Nanobody substitutions against a bacterial AbrB/MazE/SpoVT family protein

The binder covers a patch of helices and loops where hydrophobic side chains lie among acidic ones. This surface belongs to the target, a bacterial AbrB/MazE/SpoVT family DNA-binding domain-containing protein, and the binder is a nanobody (VHH). All structures and binding effects here are computed rather than measured, and may be mistaken.

Target sequence: MKIKRTSMLSGKERTMDLPVTDEQFAKFEAGALIQDAFPNLTDSQREFILTGSTDDEWDEAFGDEDEDDFEPIDGDIPAF

Starting binder: EVQLVESGGGLVQAGGSLRLSCVASGIDVMLAILAWYRQPPGNERDWVATIGFAIARYADSVKGRFTVSRDNAKNTLYLQMNSLEPEDTATYYCWDSQAKIWGQGTLVTVSS

This is the structural model for those sequences.
Amino acid sequence: MKIKRTSMLSGKERTMDLPVTDEQFAKFEAGALIQDAFPNLTDSQREFILTGSTDDEWDEAFGDEDEDDFEPIDGDIPAF
Amino acid sequence: EVQLVESGGGLVQAGGSLRLSCVASGIDVMLAILAWYRQPPGNERDWVATIGFAIARYADSVKGRFTVSRDNAKNTLYLQMNSLEPEDTATYYCWDSQAKIWGQGTLVTVSS
Repeated sequence: MKIKRTSMLSGKERTMDLPVTDEQFAKFEAGALIQDAFPNLTDSQREFILTGSTDDEWDEAFGDEDEDDFEPIDGDIPAF
Repeated sequence: EVQLVESGGGLVQAGGSLRLSCVASGIDVMLAILAWYRQPPGNERDWVATIGFAIARYADSVKGRFTVSRDNAKNTLYLQMNSLEPEDTATYYCWDSQAKIWGQGTLVTVSS
């Protein structure tokens, strides 16, 4: 499913093809935590849904020369 | 208006720990992509860590030693710094990536 977001980091529209369903989005929109609605997504894919920011944008905005890993925020993800 | 105020800096011996706080007003820390930077004496400001909504990212020099977190009840961003080294000596700043606002900074000095 193609997901379009405006990035909170760049202000640019970004599109990702994510392995998600309308049922998962319905759970999320009803108030489920992102990790509960989309258990099959990586934390970076969940970040895209939440903020529209991509790994490349994070690398450009926040990094030293050798950064390529992201760490999850477990249990602290805000609900919308 | 967005304001960020850092605190918790001080003098600590190598191997020690500190927790820095960044209290926000005018924003909700749970709805912002926030970062920590540091400026060593006589050097440029360097990125340390960023917390998004689902991920956090750290500079290689601090991975495994520093942890970024938020406390919704206090509208506060934290940086837990463990296993401190003299090279961690700097003024630490929090930063709001959307508002493009810096805090005033808090000085951390790590003695050998």

Numbering runs sequentially along each chain, without an antibody numbering scheme. Substitutions are always in the binder, and each variant is compared with the parent sequence, meaning the best design so far.

1. Problem: Ile33 in CDR1 rests against target Leu9, Thr51, Trp58 and Phe62, while Ile51 in CDR2 grazes target Trp58. Do Ile33 to Phe and Ile51 to Val give the target a stronger partner? Solution: No, a far weaker one is predicted. Phe33 reaches target Met8 and Ser53 but loses Phe62, and Val51 stays marginal. Binder Trp95 also loses target Phe62, and binder Ala54 loses target Arg46. The larger ring may disturb neighbouring contacts, though its effect is not isolated.

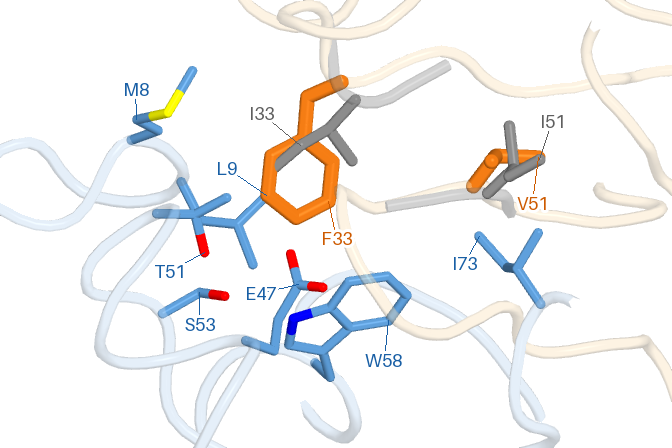
Ile33 to Phe and Ile51 to Val near target Leu9, Thr51 and Trp58, with old side chains gray, new ones orange and target residues blue. The close-ups each come from a single predicted structure, whose polar contacts are dashed; the text counts only contacts that most of the models share.

2. Problem: In CDR2, Phe53 contacts target Met8, Leu50 and Thr51, Gly52 skims target Glu47 and Trp58, and Tyr58 has no steady partner. Do Ile33 to Val, Gly52 to Pro, Phe53 to Leu and Tyr58 to Glu leave affinity intact? Solution: No, predicted affinity drops sharply, and no reliable complex emerges. Proline might distort the loop, but any of the four could contribute.

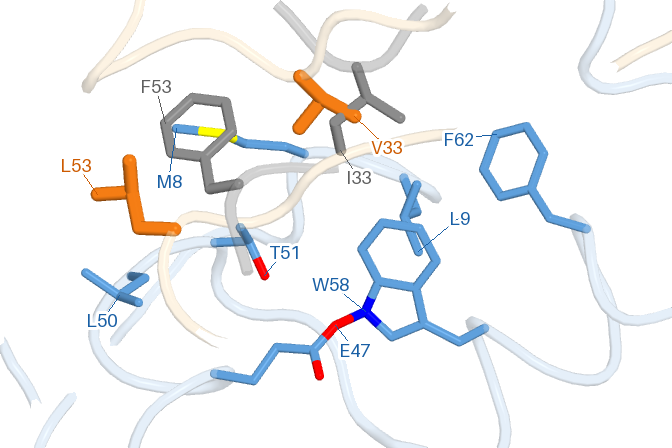
Ile33 to Val and Phe53 to Leu, with target Met8, Leu50, Thr51 and Trp58.

3. Problem: Ala54 in CDR2 lies against target Arg46 and Glu47, hydrogen bonding to Glu47 through its backbone; Met30 in CDR1 makes no lasting contact. True or false: a variant with Met30 to Arg, Ile51 to Gly, Ala54 to Asp and Tyr58 to Phe would outperform the parent sequence. Solution: False, it is predicted to underperform badly, with no dependable placement. Repulsion between Asp54 and target Glu47 is one possible cause.

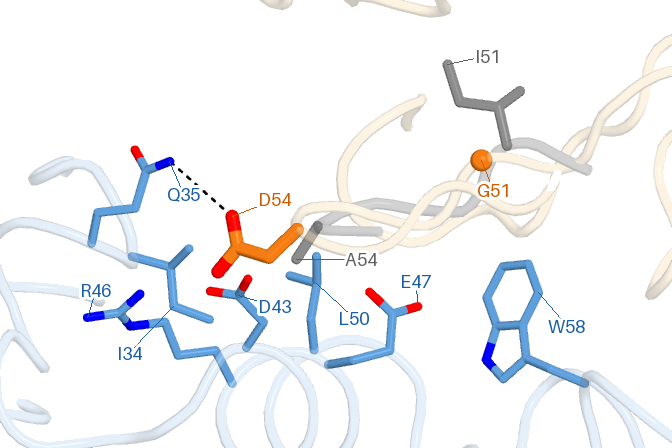
Ala54 to Asp and Ile51 to Gly, with target Asp43, Arg46 and Glu47.

4. Problem: In CDR2, Ile55 touches target Asp43, Glu47 and Trp58, with a backbone hydrogen bond to Glu47. Arg57 lies on target Trp58 and forms a salt bridge with target Asp59. Explain whether Ile55 to Pro with Arg57 to Lys gains or loses affinity. Solution: It loses much of its predicted affinity, and its position becomes uncertain. Lysine keeps the charge, so suspicion falls on proline, which has no backbone NH to donate.

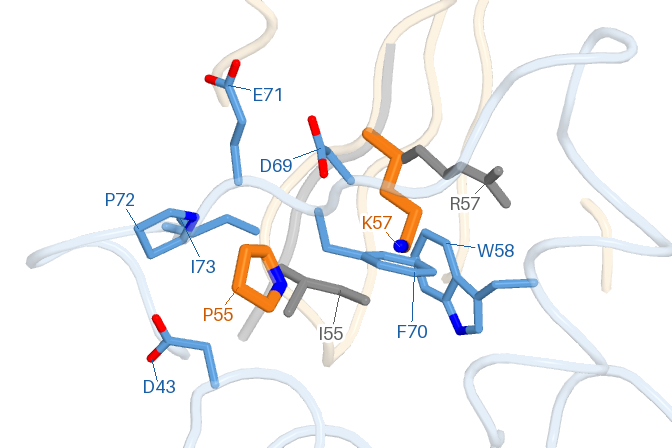
Arg57 to Lys and Ile55 to Pro, overlaid on the parent pose near target Asp43 and Trp58.

5. Problem: Ser97 in CDR3 brushes target Leu9 and Phe62. Would Ile51 to Tyr, Phe53 to Tyr, Arg57 to Pro and Ser97 to Asn change how the binder holds the target? Solution: Yes, it is expected to bind far more weakly, and no convincing arrangement is found. Added bulk and a proline may strain CDR2, but the causes cannot be separated.

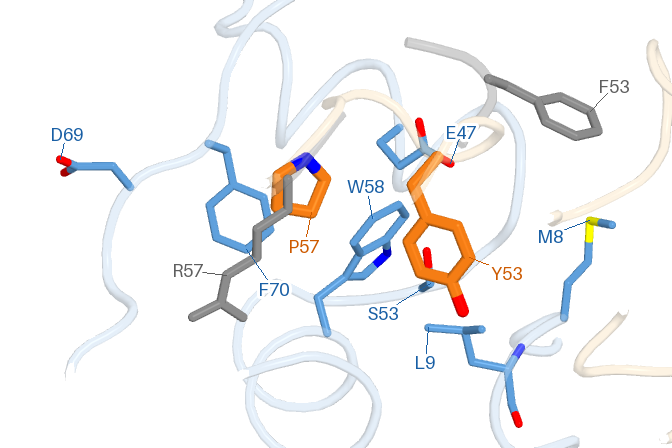
Phe53 to Tyr and Arg57 to Pro, overlaid on the parent pose near target Met8, Glu47 and Trp58.

6. Problem: Thr50 in CDR2 sits against target Trp58 and Phe62, and Leu31 in CDR1 just reaches target Met8. Is Leu31 to Met with Thr50 to Asn an upgrade or a downgrade? Solution: A large predicted downgrade, without a trustworthy binding mode. A polar amide probably suits two aromatic rings less well than threonine's methyl group, although Met31 may share responsibility.

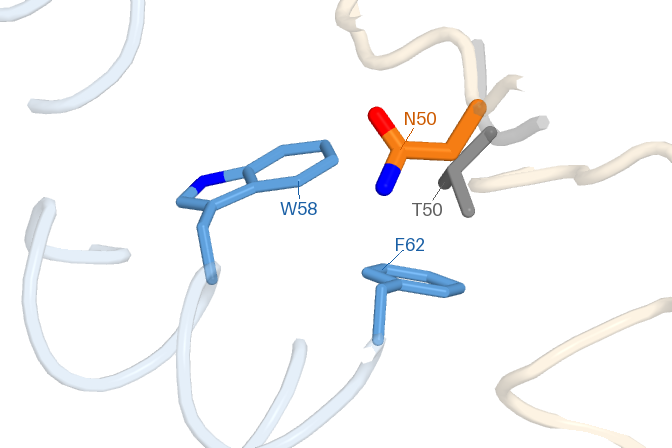
Thr50 to Asn, with target Trp58 and Phe62.

7. Problem: Does Thr50 to Tyr alone, beside the same two target rings, make a stronger partner? Solution: No, a far weaker one is computed, with no reliable docking. This isolates position 50 and suggests that the space by target Trp58 and Phe62 cannot take a large ring.

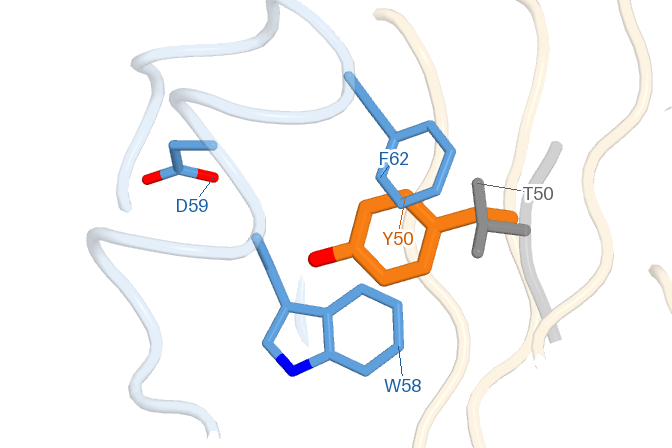
Thr50 to Tyr, with target Trp58, Asp59 and Phe62.

8. Problem: Ile33 and Ile55 both contact target Trp58, and Ala59 in CDR2 grazes target Asp64. Do Ile33 to Leu, Ile55 to Met, Tyr58 to Trp and Ala59 to Met leave affinity intact? Solution: No, predicted affinity drops. Met55 keeps the old contacts and adds target Ser44, while binder positions 58 and 59 hold nothing steadily. Leu33 gains target Met8 but loses Trp58 and Phe62, so poorer coverage of those rings may contribute.

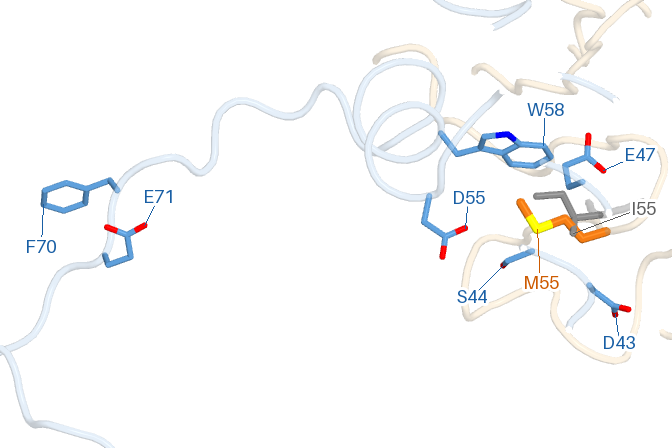
Ile55 to Met, with target Asp43, Ser44, Glu47 and Trp58.

9. Problem: Ile51 lightly touches target Trp58, and Arg57 pairs with target Asp59. True or false: Ile51 to Val with Arg57 to Tyr would outperform the parent sequence. Solution: False, it is predicted to fall far short, and its placement is unresolved. Tyrosine may fit poorly, but Val51 also appears in variant 1 and could itself unsettle the loop.

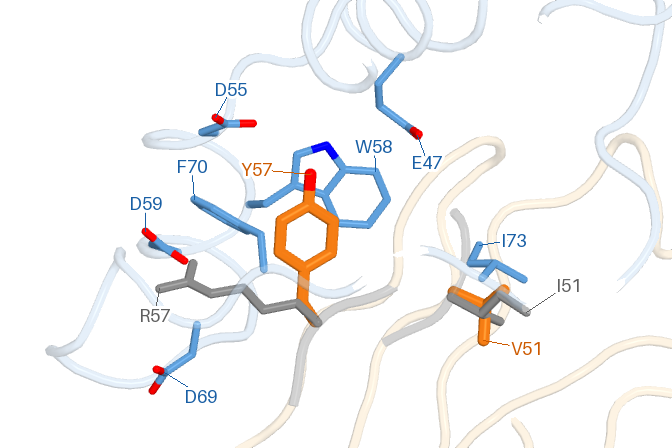
Arg57 to Tyr and Ile51 to Val, with target Trp58 and Asp59.

10. Problem: Thr50, Phe53 and Arg57 all contact the target, whereas their CDR2 neighbour Ala56 has no steady partner. Explain whether Thr50 to Asp, Phe53 to Ser, Ala56 to Val and Arg57 to Met gain or lose affinity. Solution: They lose heavily in the prediction, yielding no credible complex. Placing a charge against aromatic rings and removing hydrophobic surface at position 53 are both plausible costs.

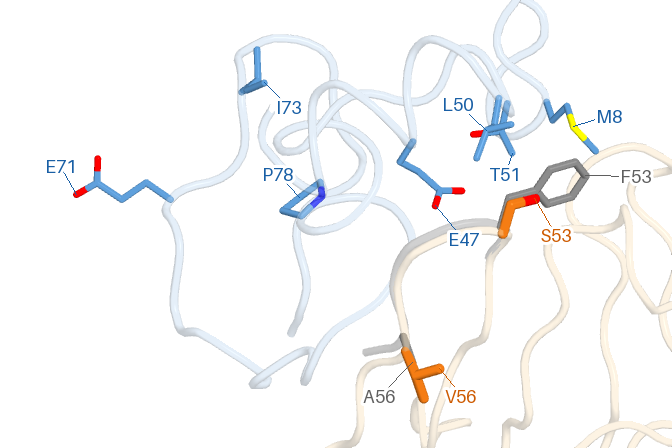
Phe53 to Ser and Ala56 to Val, with target Met8, Leu50 and Thr51.

11. Problem: Ile55 spans target Asp43, Glu47 and Trp58, while binder Tyr58 lacks a stable contact. Would Ile55 to Asn with Tyr58 to Gly alter binding? Solution: Yes, modelled binding is weaker. Asn55 keeps target Glu47 and Trp58 but loses Asp43. The binder shifts, and its Ile33 leaves target Phe62. Either a more polar position 55 or a loop loosened by glycine could explain this.

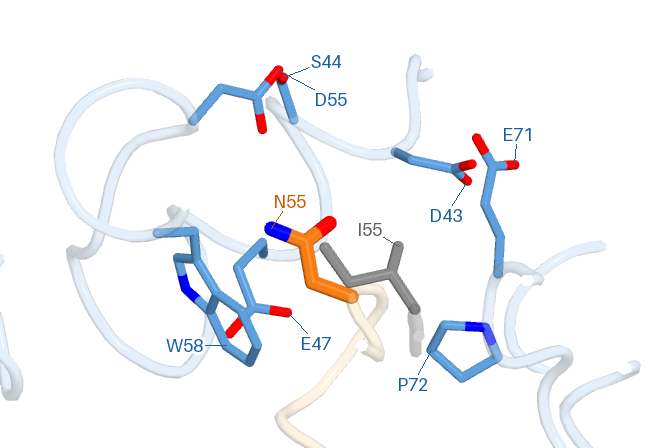
Ile55 to Asn, with target Asp43, Glu47 and Trp58.

12. Problem: Arg57 engages target Trp58 and Asp59, and Ser97 skims target Leu9 and Phe62. Is Arg57 to Ala with Ser97 to Asn an upgrade or a downgrade? Solution: Neither; the prediction is a sideways move, and the parent sequence stays. Ala57 contacts target Trp58 and Phe70, and Asn97 rests on target Phe62, while binder Ile33 and Trp95 each lose an aromatic partner. The salt bridge appears dispensable, at least alongside Asn97.

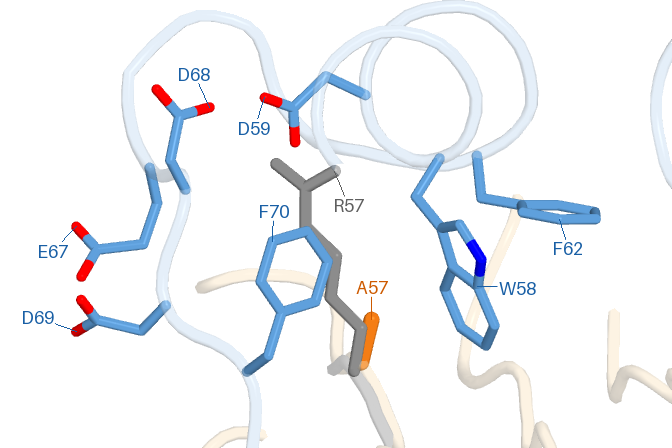
Arg57 to Ala, with target Trp58, Asp59 and Phe70.

13. Problem: Phe53 covers target Met8, Leu50 and Thr51 and makes a backbone hydrogen bond to target Glu47. Does Phe53 to Leu alone give the target a stronger partner? Solution: Yes, a stronger partner is predicted, and this becomes the parent sequence. Leu53 gives up Met8 but keeps the rest. Elsewhere, binder Leu31 meets target Pro78 and binder Lys63 meets target Asp69. A smaller hydrophobic group may sit more comfortably against the helix, and variant 2's loss probably involves its other substitutions.

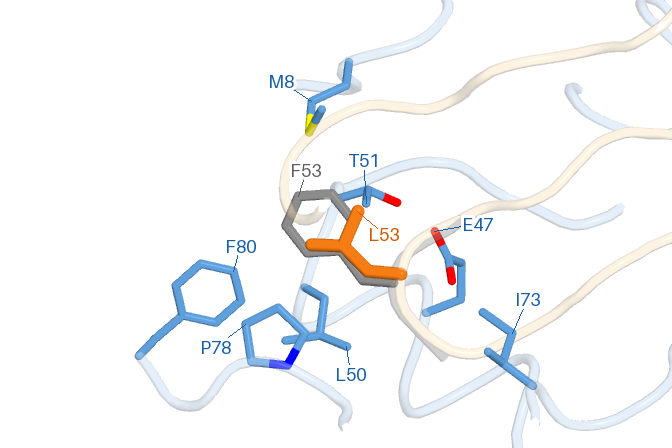
Phe53 to Leu, with target Met8, Glu47, Leu50 and Thr51.

14. Problem: Thr50 adjoins target Trp58 and Phe62. Arg57 now contacts target Trp58, Asp59 and Phe70, keeping its salt bridge and hydrogen bonding to the Trp58 backbone. Do Thr50 to Asn and Arg57 to Pro leave affinity intact? Solution: No, computed affinity drops steeply, and the binder has no settled position. Both substitutions appear in earlier heavy losses, and neither is tested alone.

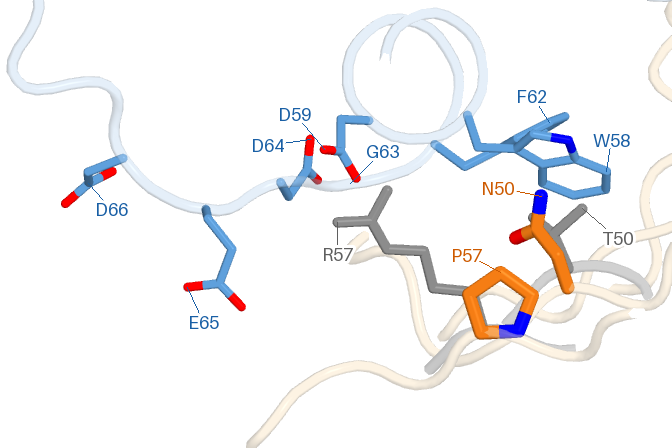
Arg57 to Pro and Thr50 to Asn, with target Trp58, Asp59 and Phe62.

15. Problem: Ala54 touches target Arg46 and bonds to target Glu47 through its backbone. True or false: Ala54 to Pro would outperform the parent sequence. Solution: False, it is expected to underperform greatly, with no believable complex. Proline removes the backbone NH and restricts the loop's shape, probably breaking the hold on Glu47.

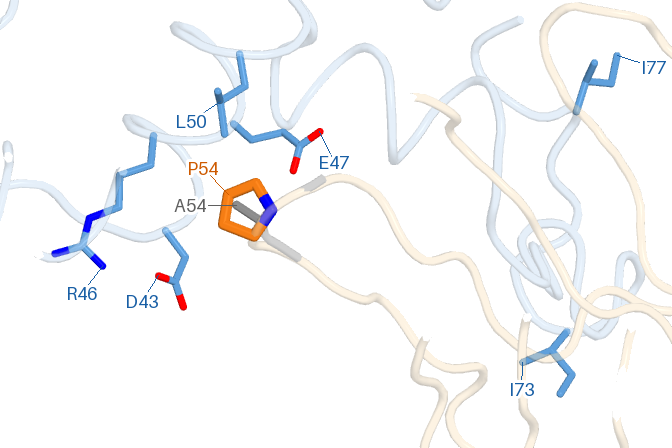
Ala54 to Pro, with target Asp43, Arg46 and Glu47.

16. Problem: Thr50 meets target Trp58 and Phe62, and Leu53 meets target Leu50 and Thr51. Explain whether Thr50 to Phe with Leu53 to Tyr gains or loses affinity. Solution: It loses substantially in the model, which cannot place it with confidence. Crowding at position 50, as inferred for variant 7, could suffice, so the effect of Tyr53 remains unknown.

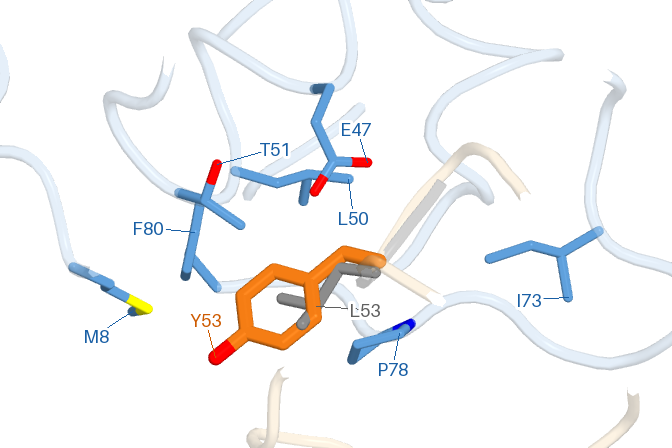
Leu53 to Tyr, with target Glu47, Leu50 and Thr51.

17. Problem: In CDR3, Ser97 only brushes target Leu9 and Phe62, and Ala99 has no regular partner. Would Ser97 to Asn with Ala99 to Ser alter binding? Solution: Yes, predicted binding is stronger, and both enter the parent sequence. Asn97 hydrogen bonds to the backbone of target Met8, while Ser99 stays free and binder Arg57 loses target Phe70. The longer amide may help anchor CDR3, but it is not isolated, and variants 5 and 12 carry it without a gain.

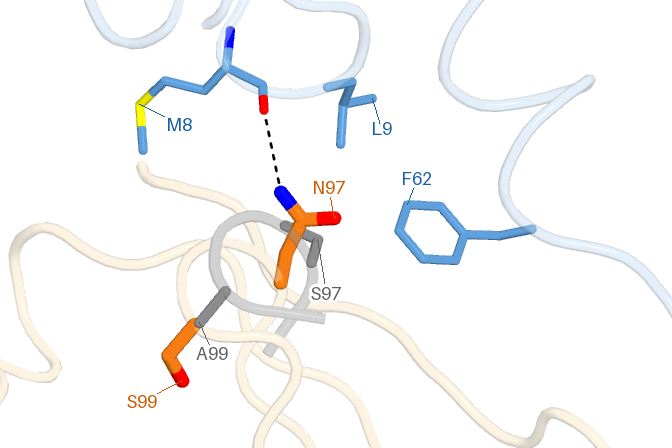
Ser97 to Asn and Ala99 to Ser, with target Met8, Leu9 and Phe62.

18. Problem: Ala54 contacts target Arg46 and Glu47, while Asp28 and Met30 in CDR1 and Ala56 in CDR2 make no steady contact. Is a variant with Asp28 to Asn, Met30 to Glu, Ala54 to Val and Ala56 to Ser an upgrade or a downgrade? Solution: A predicted upgrade, and all four are carried forward. The binder shifts, and Val54 adds target Asp43 while keeping the old contacts and backbone bond. Valine may fill the space better, though the other three, still without steady contacts, could act indirectly.

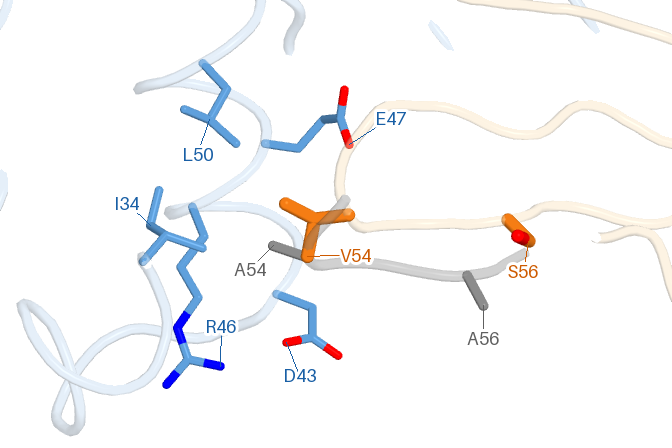
Ala54 to Val and Ala56 to Ser, with target Asp43, Arg46 and Glu47.

19. Problem: Val54 nestles among target Asp43, Arg46 and Glu47. Does Val54 to Lys give the target a stronger partner? Solution: No, a far weaker one is predicted, with no dependable pose. Despite the nearby acids, lysine may be too long, or may be repelled by target Arg46.

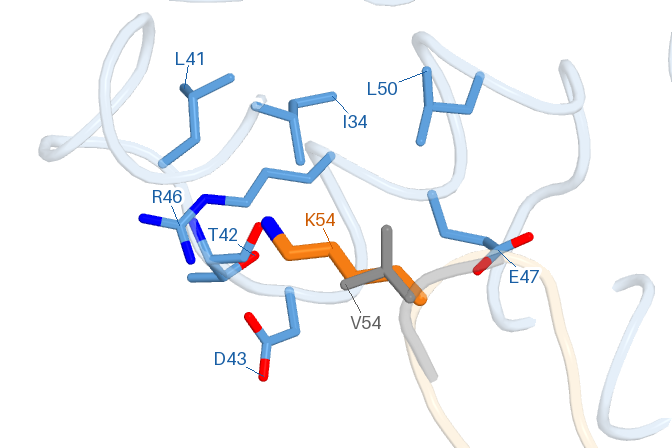
Val54 to Lys, overlaid on the parent pose near target Asp43, Arg46 and Glu47.

Variant 18 is the best design overall, with a confidently modelled interface and far better predicted binding than the start. It carries Asp28 to Asn, Met30 to Glu, Phe53 to Leu, Ala54 to Val, Ala56 to Ser, Ser97 to Asn and Ala99 to Ser.

Final binder: EVQLVESGGGLVQAGGSLRLSCVASGINVELAILAWYRQPPGNERDWVATIGLVISRYADSVKGRFTVSRDNAKNTLYLQMNSLEPEDTATYYCWDNQSKIWGQGTLVTVSS

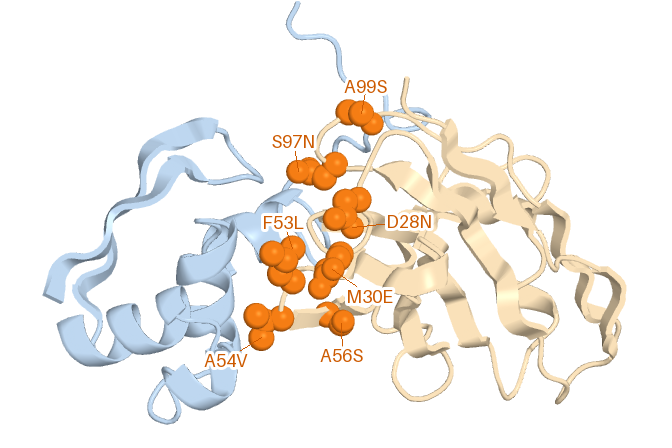
The whole final complex, with the target pale blue, the binder pale orange and side chains that differ from the start as orange spheres.

For this target, the predictions favor a CDR2 whose positions 53 to 55 all make backbone hydrogen bonds to target Glu47. Their preferred side chains are aliphatic: leucine at 53 against target Leu50 and Thr51, compact valine at 54, and isoleucine at 55 reaching target Trp58. Target Trp58 and Phe62 form an aromatic patch, covered between them by binder Ile33, Trp47, the small Thr50 and Trp95. Binder Asn97 and Gln98 offer amides to the backbone of target Met8. Binder Arg57 finishes paired with target Asp55, although alanine appears tolerable there in one combination.

The predictions argue against proline or lysine at binder position 54 and a large ring at 50. Every variant that replaces Thr50 or Ile33, or puts proline in CDR2, fares worse, though most carry other substitutions too. On this acidic target, a close fit and an undisturbed loop backbone appear to matter more than added bulk or positive charge.